# Minibinder design review: UPF0102 protein DBX45_01420 from Oscillospiraceae bacterium

Target sequence: MKDKAAEFITPEEQAKHKRAVGADGETAACELLGKKGYEITARNYRAGRGEIDIIARSERHIVFVEVKTRTAGTLIQGAAAVDRGKRRSIIACARQYLDTHQLDLYPRFDVIEVYTQDGSVIEINHIENAFDGRGRPTV
Starting binder, the first parent: LLLPIFRALLPYLNPKEGIIFYNKFFFASALEEDDDPEDEKDPDFRRDKAKALESFFKAAEEIIERQ

Structure prediction before any mutation:
């Protein structure tokens, strides 16, 4: 006798969950931010020499998000933090965004780490205020 | 040294203007506080710094002129 019916989630519910979190780490990050109440205002914003993966807003913040996707079980992509040069270019790009949009929102720089296994997202870690305006890690 | 200018002018601004001015101060002060000597040799860093300072001081001048 096997207890193979211990799972009570229907196949249709499982399919919806897998579809929602697919292999695209940026899409998964946008869905997480949406669930937290953020409005996504831009993706893949490019200005000058930099690019920002996601720009999101809340009632009080304009948040510039770097997405890092990691494959669980291997280290092919590595686990390095956002390097200093990348942080510097994100900050310069964010300044240009704010100079052109004149928002009354406080800037914040976040990192979202997305862990995938077999094409599915298995964990998301949202690090709020991951670096400051000088680009120094805060956590 | 941008903080004394920021503190002196902030009280003259309504809340929205204050946040916009804070953002200009935020980016300019970060580049002013950079102490890596190789950054001053980098044309991209020098350009970013000049633009951030220009944005901050222009906003400060406009506040002063409105008083």

Everything said here about binding comes from computed structure predictions; nothing has been measured.

1. The first round makes the replacement Ile20Phe in the binder's second helix. In the parent, Ile20 packs against the target's Gln102. Our calculations indicate that Ile20Phe disfavors complex formation with the target, by a plain margin, so the parent stays as it was. Phe20 actually reaches more of the target, touching Leu103 and Asp104 as well as Gln102. Elsewhere, though, the binder's Glu33 loses its backbone hydrogen bond to the target's Arg134, and the binder's Arg47 now sits near the target's Arg49, positive beside positive. The larger side chain may fit at the cost of its surroundings.

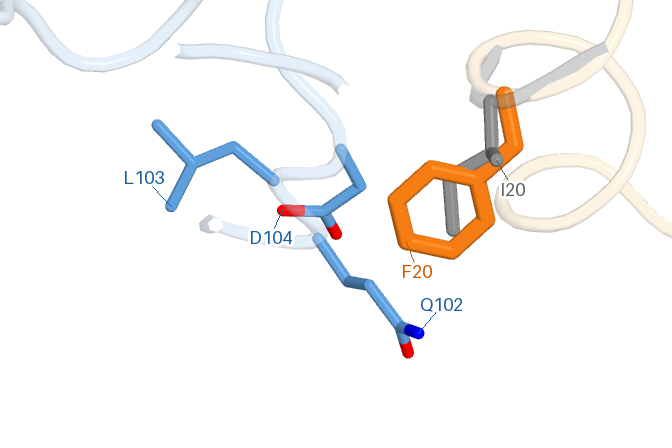
Close-up of Ile20Phe, with the old side chain in gray, the new one in orange and the target's Gln102, Leu103 and Asp104 in blue. Dashes in these pictures mark polar contacts in a single prediction; some don't hold up in repeat predictions, and the text doesn't count them.

2. Next comes Asp48Val, in the binder's fourth helix. Asp48 forms a salt bridge with the target's Arg49. The Asp48Val variant is predicted to bind the target far less tightly than the parent, which is kept. Val48 rests on the target's Ala92 but has no charge to offer Arg49, and the backbone hydrogen bond from the binder's Glu33 to the target's Arg134 is missing too. A likely reason is that a nonpolar side chain is a poor partner for a charged arginine.

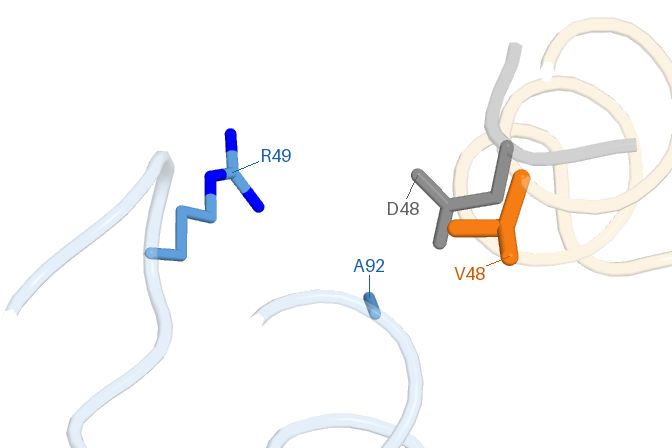
Close-up of Asp48Val with the target's Arg49 and Ala92.

3. This round tests Leu31Tyr, near the end of the binder's second helix. Leu31 has no steady contact with the target. As a result of Leu31Tyr, predicted affinity increases, a plain gain, and the variant becomes the new parent. Tyr31 makes no steady contact either. The one recorded change is at a distance: the binder's Asp48 now also packs against the target's Ala92. The contacts do not explain why tyrosine helps, so the result is best taken as an observation without a mechanism.

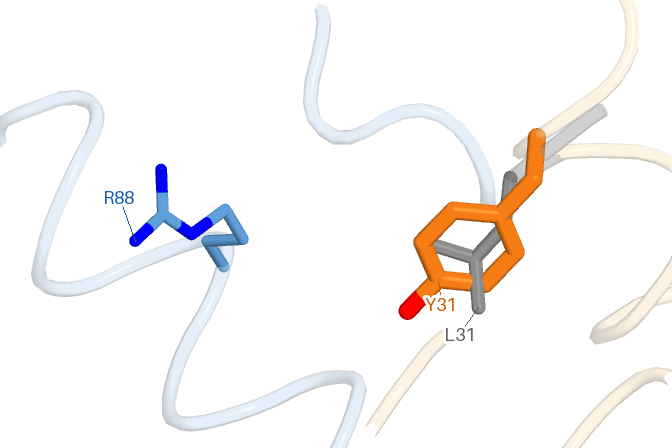
Close-up of Leu31Tyr with the target's Arg88, the nearest residue drawn.

4. The replacement is Phe27Trp, in the second helix. Phe27 has the broadest set of contacts in the binder, packing against the target's Ile91, Ala94, Arg95, Leu98 and Phe109. Here Phe27Trp lowers predicted binding by a large margin, and the parent is unchanged. The model does not settle on a trustworthy placement for this variant, so there are no new contacts to read. Tryptophan keeps the aromatic character but is bulkier, and the likely inference is that this mostly greasy site has little room to spare.

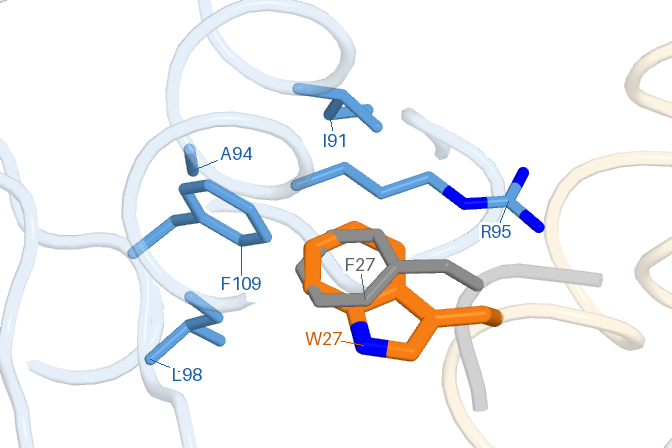
Close-up of Phe27Trp with the target's Ile91, Ala94, Arg95, Leu98 and Phe109.

5. Asp44Glu lengthens an acidic side chain in the fourth helix. Asp44 packs against the target's Arg49 and forms a salt bridge with it. Our calculations indicate that Asp44Glu is neutral toward complex formation with the target, and the parent carries on. Glu44 keeps both the packing and the salt bridge, while the binder's Asp48 loses its own salt bridge to the same arginine. The negative charge is preserved at position 44, which probably accounts for the small effect.

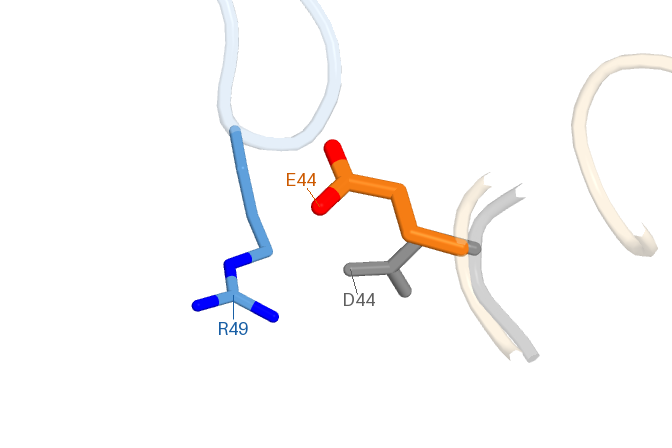
Close-up of Asp44Glu with the target's Arg49.

6. Lys16Gly removes a whole side chain at the start of the second helix. Lys16 packs against the target's Asp104. The Lys16Gly variant is expected to bind the target about as well as the parent, which is retained. Gly16 leaves only a marginal touch on Asp104. Since nearly all of the contact disappears without a visible penalty, the lysine seems to contribute little here, even though its charge is opposite to that of its neighbor.

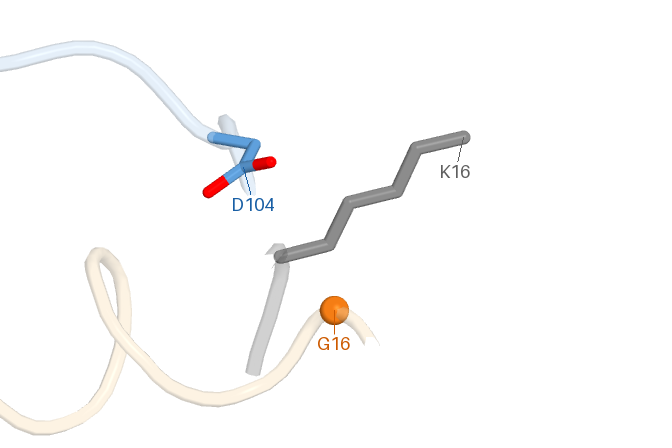
Close-up of Lys16Gly with the target's Asp104.

7. Position 20 returns with Ile20Asn. Ile20 still packs against the target's Gln102 in the current parent. As a result of Ile20Asn, predicted affinity decreases by a plain margin, and the parent stays. Asn20 loses the packing on Gln102 and only grazes Leu103 and Asp104. Asparagine is polar and less suited to nonpolar packing than isoleucine. Taken with the first round, neither a large aromatic nor a polar side chain matches isoleucine here.

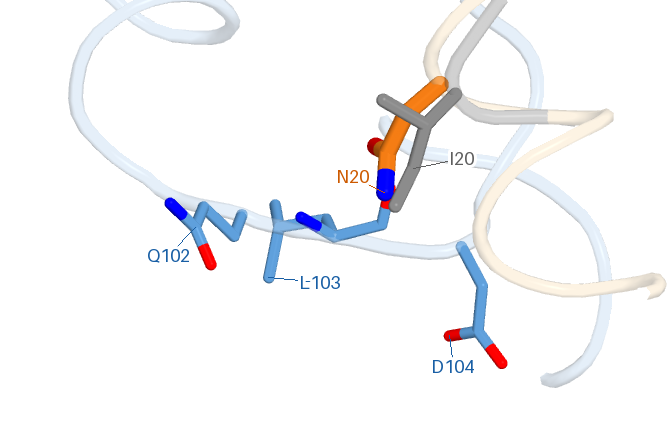
Close-up of Ile20Asn with the target's Gln102, Leu103 and Asp104.

8. Asp48Asn swaps an acid for its uncharged, similarly sized relative. In this parent Asp48 has a salt bridge to the target's Arg49 and packs against Ala92. Here Asp48Asn keeps predicted binding steady, and the parent is not replaced. Asn48 retains the packing on Ala92 but not the salt bridge. Losing the charge is therefore tolerable by itself, at least in this parent. The heavy loss with valine may owe more to its nonpolar character, though that variant was built on the earlier parent, without Tyr31.

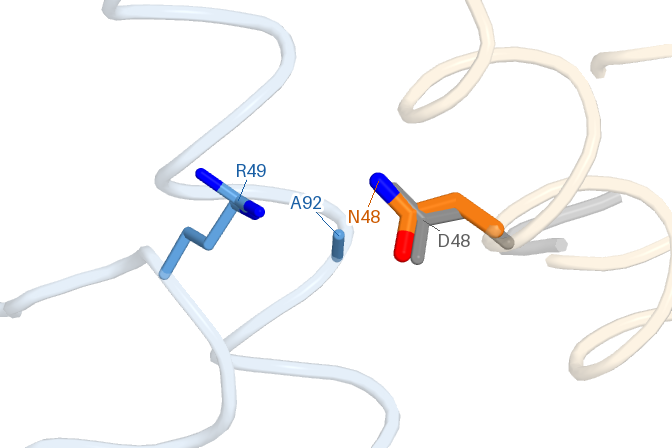
Close-up of Asp48Asn with the target's Arg49 and Ala92.

9. Glu33Arg reverses a charge in the loop after the second helix. Glu33 packs against the target's Arg134, forms a salt bridge with it and also makes a hydrogen bond to it through its own backbone. Our calculations indicate that Glu33Arg is neutral toward complex formation with the target, and the parent remains. Arg33 keeps only the backbone hydrogen bond. As that bond does not depend on the side chain's charge, its survival may help the binder absorb the change.

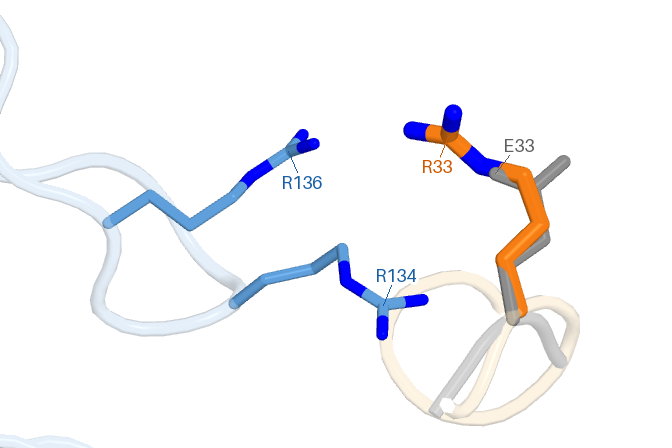
Close-up of Glu33Arg with the target's Arg134 and Arg136.

10. A third replacement at position 48 is Asp48Arg. The parent's Asp48 again offers a salt bridge to the target's Arg49 and packing on Ala92. The Asp48Arg variant is predicted to bind the target far less tightly than the parent, which stands. No dependable placement emerges, so its contacts cannot be described. The probable reason is repulsion: arginine would put a positive charge where the target already presents one. Asparagine, which is neutral, avoids that problem.

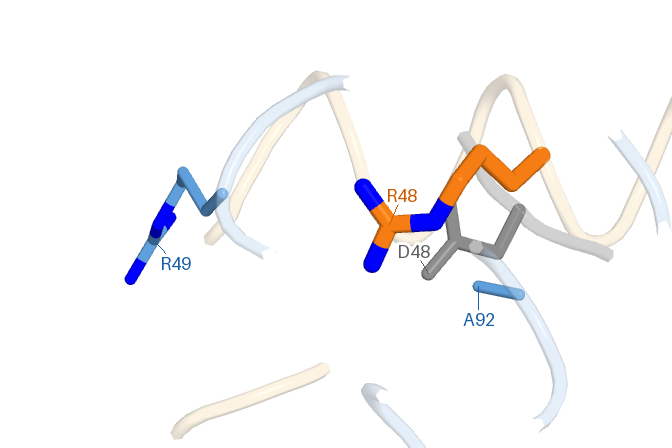
Close-up of Asp48Arg with the target's Arg49 and Ala92.

11. Phe27Asp places a short acid in the second helix, where Phe27 packs against the target's Ile91, Ala94, Arg95, Leu98 and Phe109. As a result of Phe27Asp, predicted affinity decreases sharply, and the parent is kept. The model again gives no reliable placement. Aspartate is small, charged and unable to replace the aromatic packing. Arg95 lies nearby, but any attraction to it evidently does not compensate in the prediction.

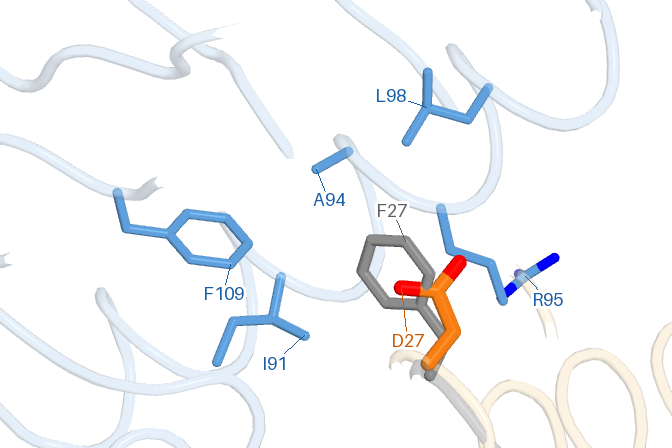
Phe27Asp laid onto the earlier design's pose, with the target's Ile91, Ala94, Arg95, Leu98 and Phe109.

12. Phe27Glu tries the longer acid at the same place, giving up the same five packing contacts. Here Phe27Glu lowers predicted binding, once more by a large margin, and the parent is unchanged. There is no credible placement from which to read contacts. The extra length over aspartate brings no visible relief, which suggests that a charged side chain is a poor substitute for phenylalanine among these largely nonpolar neighbors.

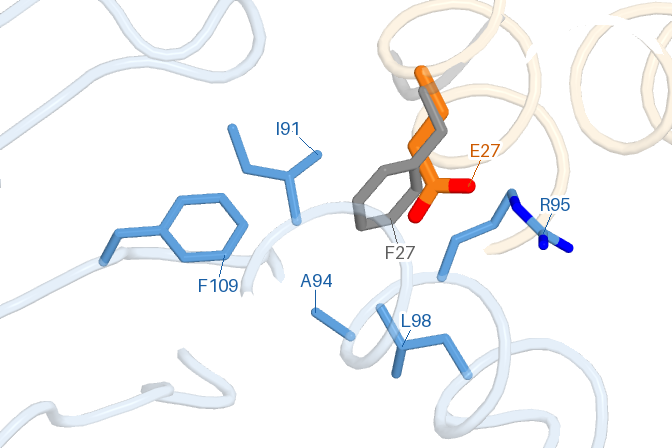
Phe27Glu laid onto the earlier design's pose, with the target's Ile91, Ala94, Arg95, Leu98 and Phe109.

13. Lys16Glu turns a positive side chain negative opposite the target's Asp104, against which Lys16 packs. The Lys16Glu variant is expected to bind the target as well as the parent, and the parent continues. Glu16 still packs against Asp104, although the two negative charges now sit close together. That might be expected to hurt, yet no cost appears. Together with the glycine result, this points to a position of low sensitivity.

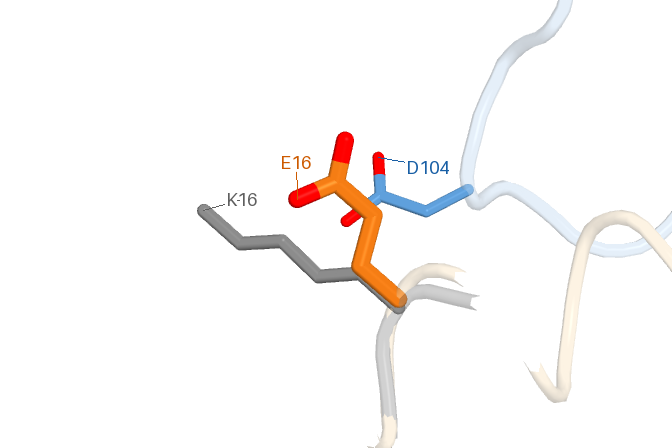
Close-up of Lys16Glu with the target's Asp104.

14. Arg47Glu reverses a charge in the fourth helix. Arg47 has no steady contact with the target in the parent. Our calculations indicate that Arg47Glu favors complex formation with the target, a plain improvement, and the variant becomes the new parent. Glu47 forms a salt bridge with the target's Arg49. Opposite charges offer a simple likely reason: a positive side chain near a positive patch gives way to a negative one that can pair with it.

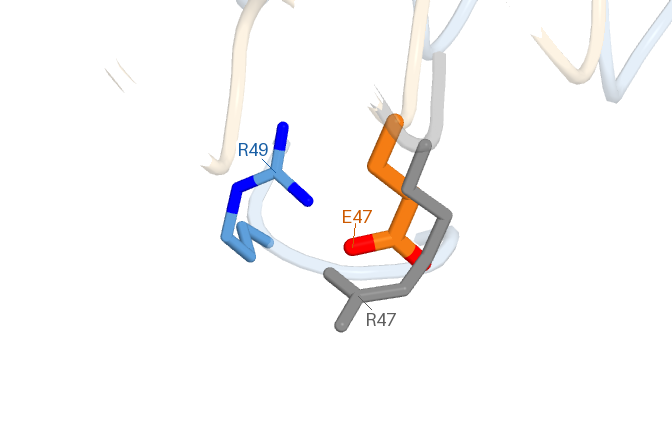
Close-up of Arg47Glu with the target's Arg49.

15. Glu33Tyr goes back to the loop. In the new parent, Glu33 packs against the target's Arg134 and forms salt bridges with Arg134 and Arg136. As a result of Glu33Tyr, predicted affinity holds, and the parent is retained. Tyr33 packs against Arg134 but has no charge for either arginine. Arginine and tyrosine both being tolerated here, the salt bridges of Glu33 look dispensable.

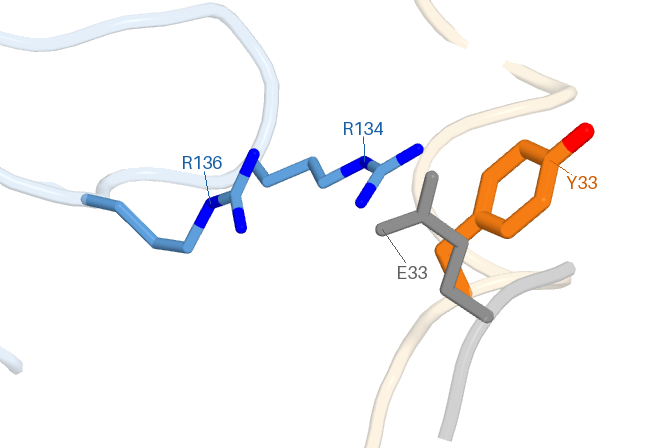
Close-up of Glu33Tyr with the target's Arg134 and Arg136.

16. Phe27Asp is repeated, now in the parent carrying Glu47. Phe27 makes the same contacts as before, with the target's Ile91, Ala94, Arg95, Leu98 and Phe109. Here Phe27Asp lowers predicted binding by a large margin, as it does in the earlier parent, and the current parent stays. No reliable placement is found. The added acid at position 47 does not rescue the loss, in keeping with a local need for nonpolar bulk.

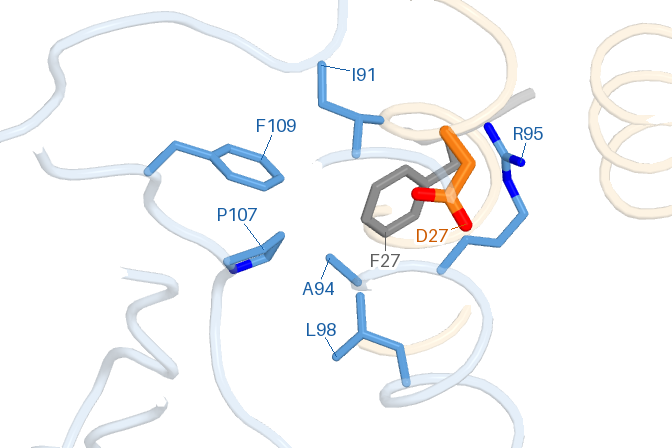
Close-up of Phe27Asp with the target's Ile91, Ala94, Arg95, Leu98, Pro107 and Phe109.

17. Asp42Pro alters the loop before the fourth helix, where Asp42 forms a salt bridge with the target's Arg88. The Asp42Pro variant is predicted to bind the target far less tightly than the parent, which is kept. Pro42 has only a faint contact with Arg88. The binder's Ala30 and Asp44 also lose packing on the target's Arg134 and Arg49, while its Asp39 gains packing on Arg84. Both the lost charge and proline's rigidity could contribute, and this single variant cannot separate them.

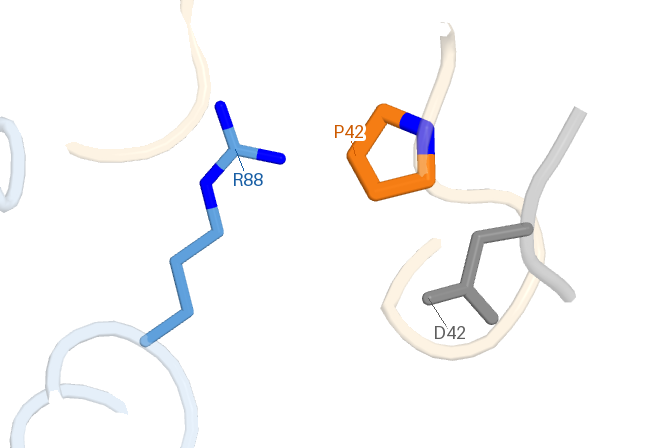
Close-up of Asp42Pro with the target's Arg88.

18. Phe26Tyr adds a hydroxyl group to an aromatic ring in the second helix. Phe26 packs against the target's Pro107, Phe109 and Gly133. Our calculations indicate that Phe26Tyr favors complex formation with the target, again a plain gain, and the variant becomes the parent. Tyr26 keeps the packing on Pro107 and Gly133, loses that on Phe109, and forms a side-chain hydrogen bond to the backbone of Gly133. That new polar contact, made while the ring is retained, is the likely benefit.

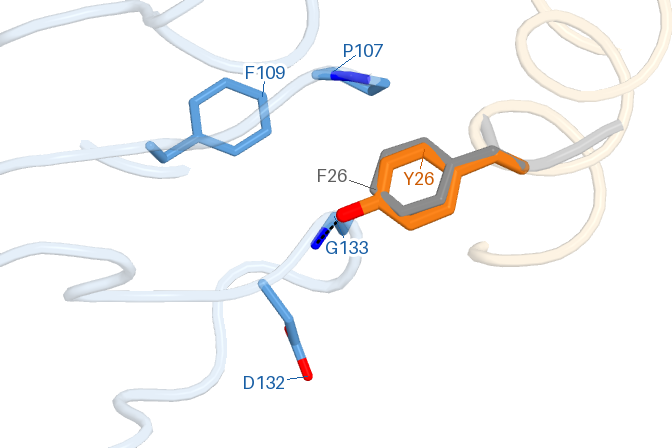
Close-up of Phe26Tyr with the target's Pro107, Phe109, Asp132 and Gly133.

The best design overall is the one from this last round. It carries Leu31Tyr, Arg47Glu and Phe26Tyr, and is predicted to bind far better than the starting binder.

Final binder: LLLPIFRALLPYLNPKEGIIFYNKFYFASAYEEDDDPEDEKDPDFREDKAKALESFFKAAEEIIERQ

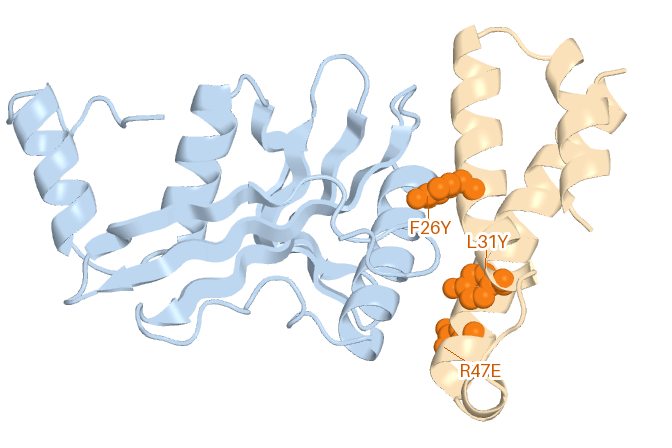
The whole final complex, with the target in pale blue, the binder in pale orange and the side chains that differ from the start as orange spheres.

**What this target wants from a binder**

The predictions favor a nonpolar, aromatic core on the binder's second helix. Position 27 is the most demanding: phenylalanine suits the site formed by the target's Ile91, Ala94, Arg95, Leu98 and Phe109, while tryptophan, aspartate and glutamate all fail badly. Position 20 favors isoleucine over phenylalanine or asparagine. Position 26 favors tyrosine, which combines ring packing with a hydrogen bond to the backbone of the target's Gly133. Tyrosine also helps at position 31, for reasons the contacts do not show.

Around the target's Arg49, the binder's fourth helix should avoid positive charge. Glutamate is better than arginine at position 47, and either acid serves at position 44. Position 48 accepts aspartate or asparagine but not arginine, and valine does badly in the one parent where it appears. Asp42, facing the target's Arg88, is worth keeping, and proline there is best avoided, though whether charge or backbone matters more remains open.

Positions 16 and 33 tolerate quite different side chains, so they offer freedom for other design needs. Other contacts, such as the binder's Asn23 with the backbone of the target's Leu105, Lys24 with Asp99, and Asp39 with Arg84 and Arg88, look sensible but are untested by replacement, and are safest left alone until they are.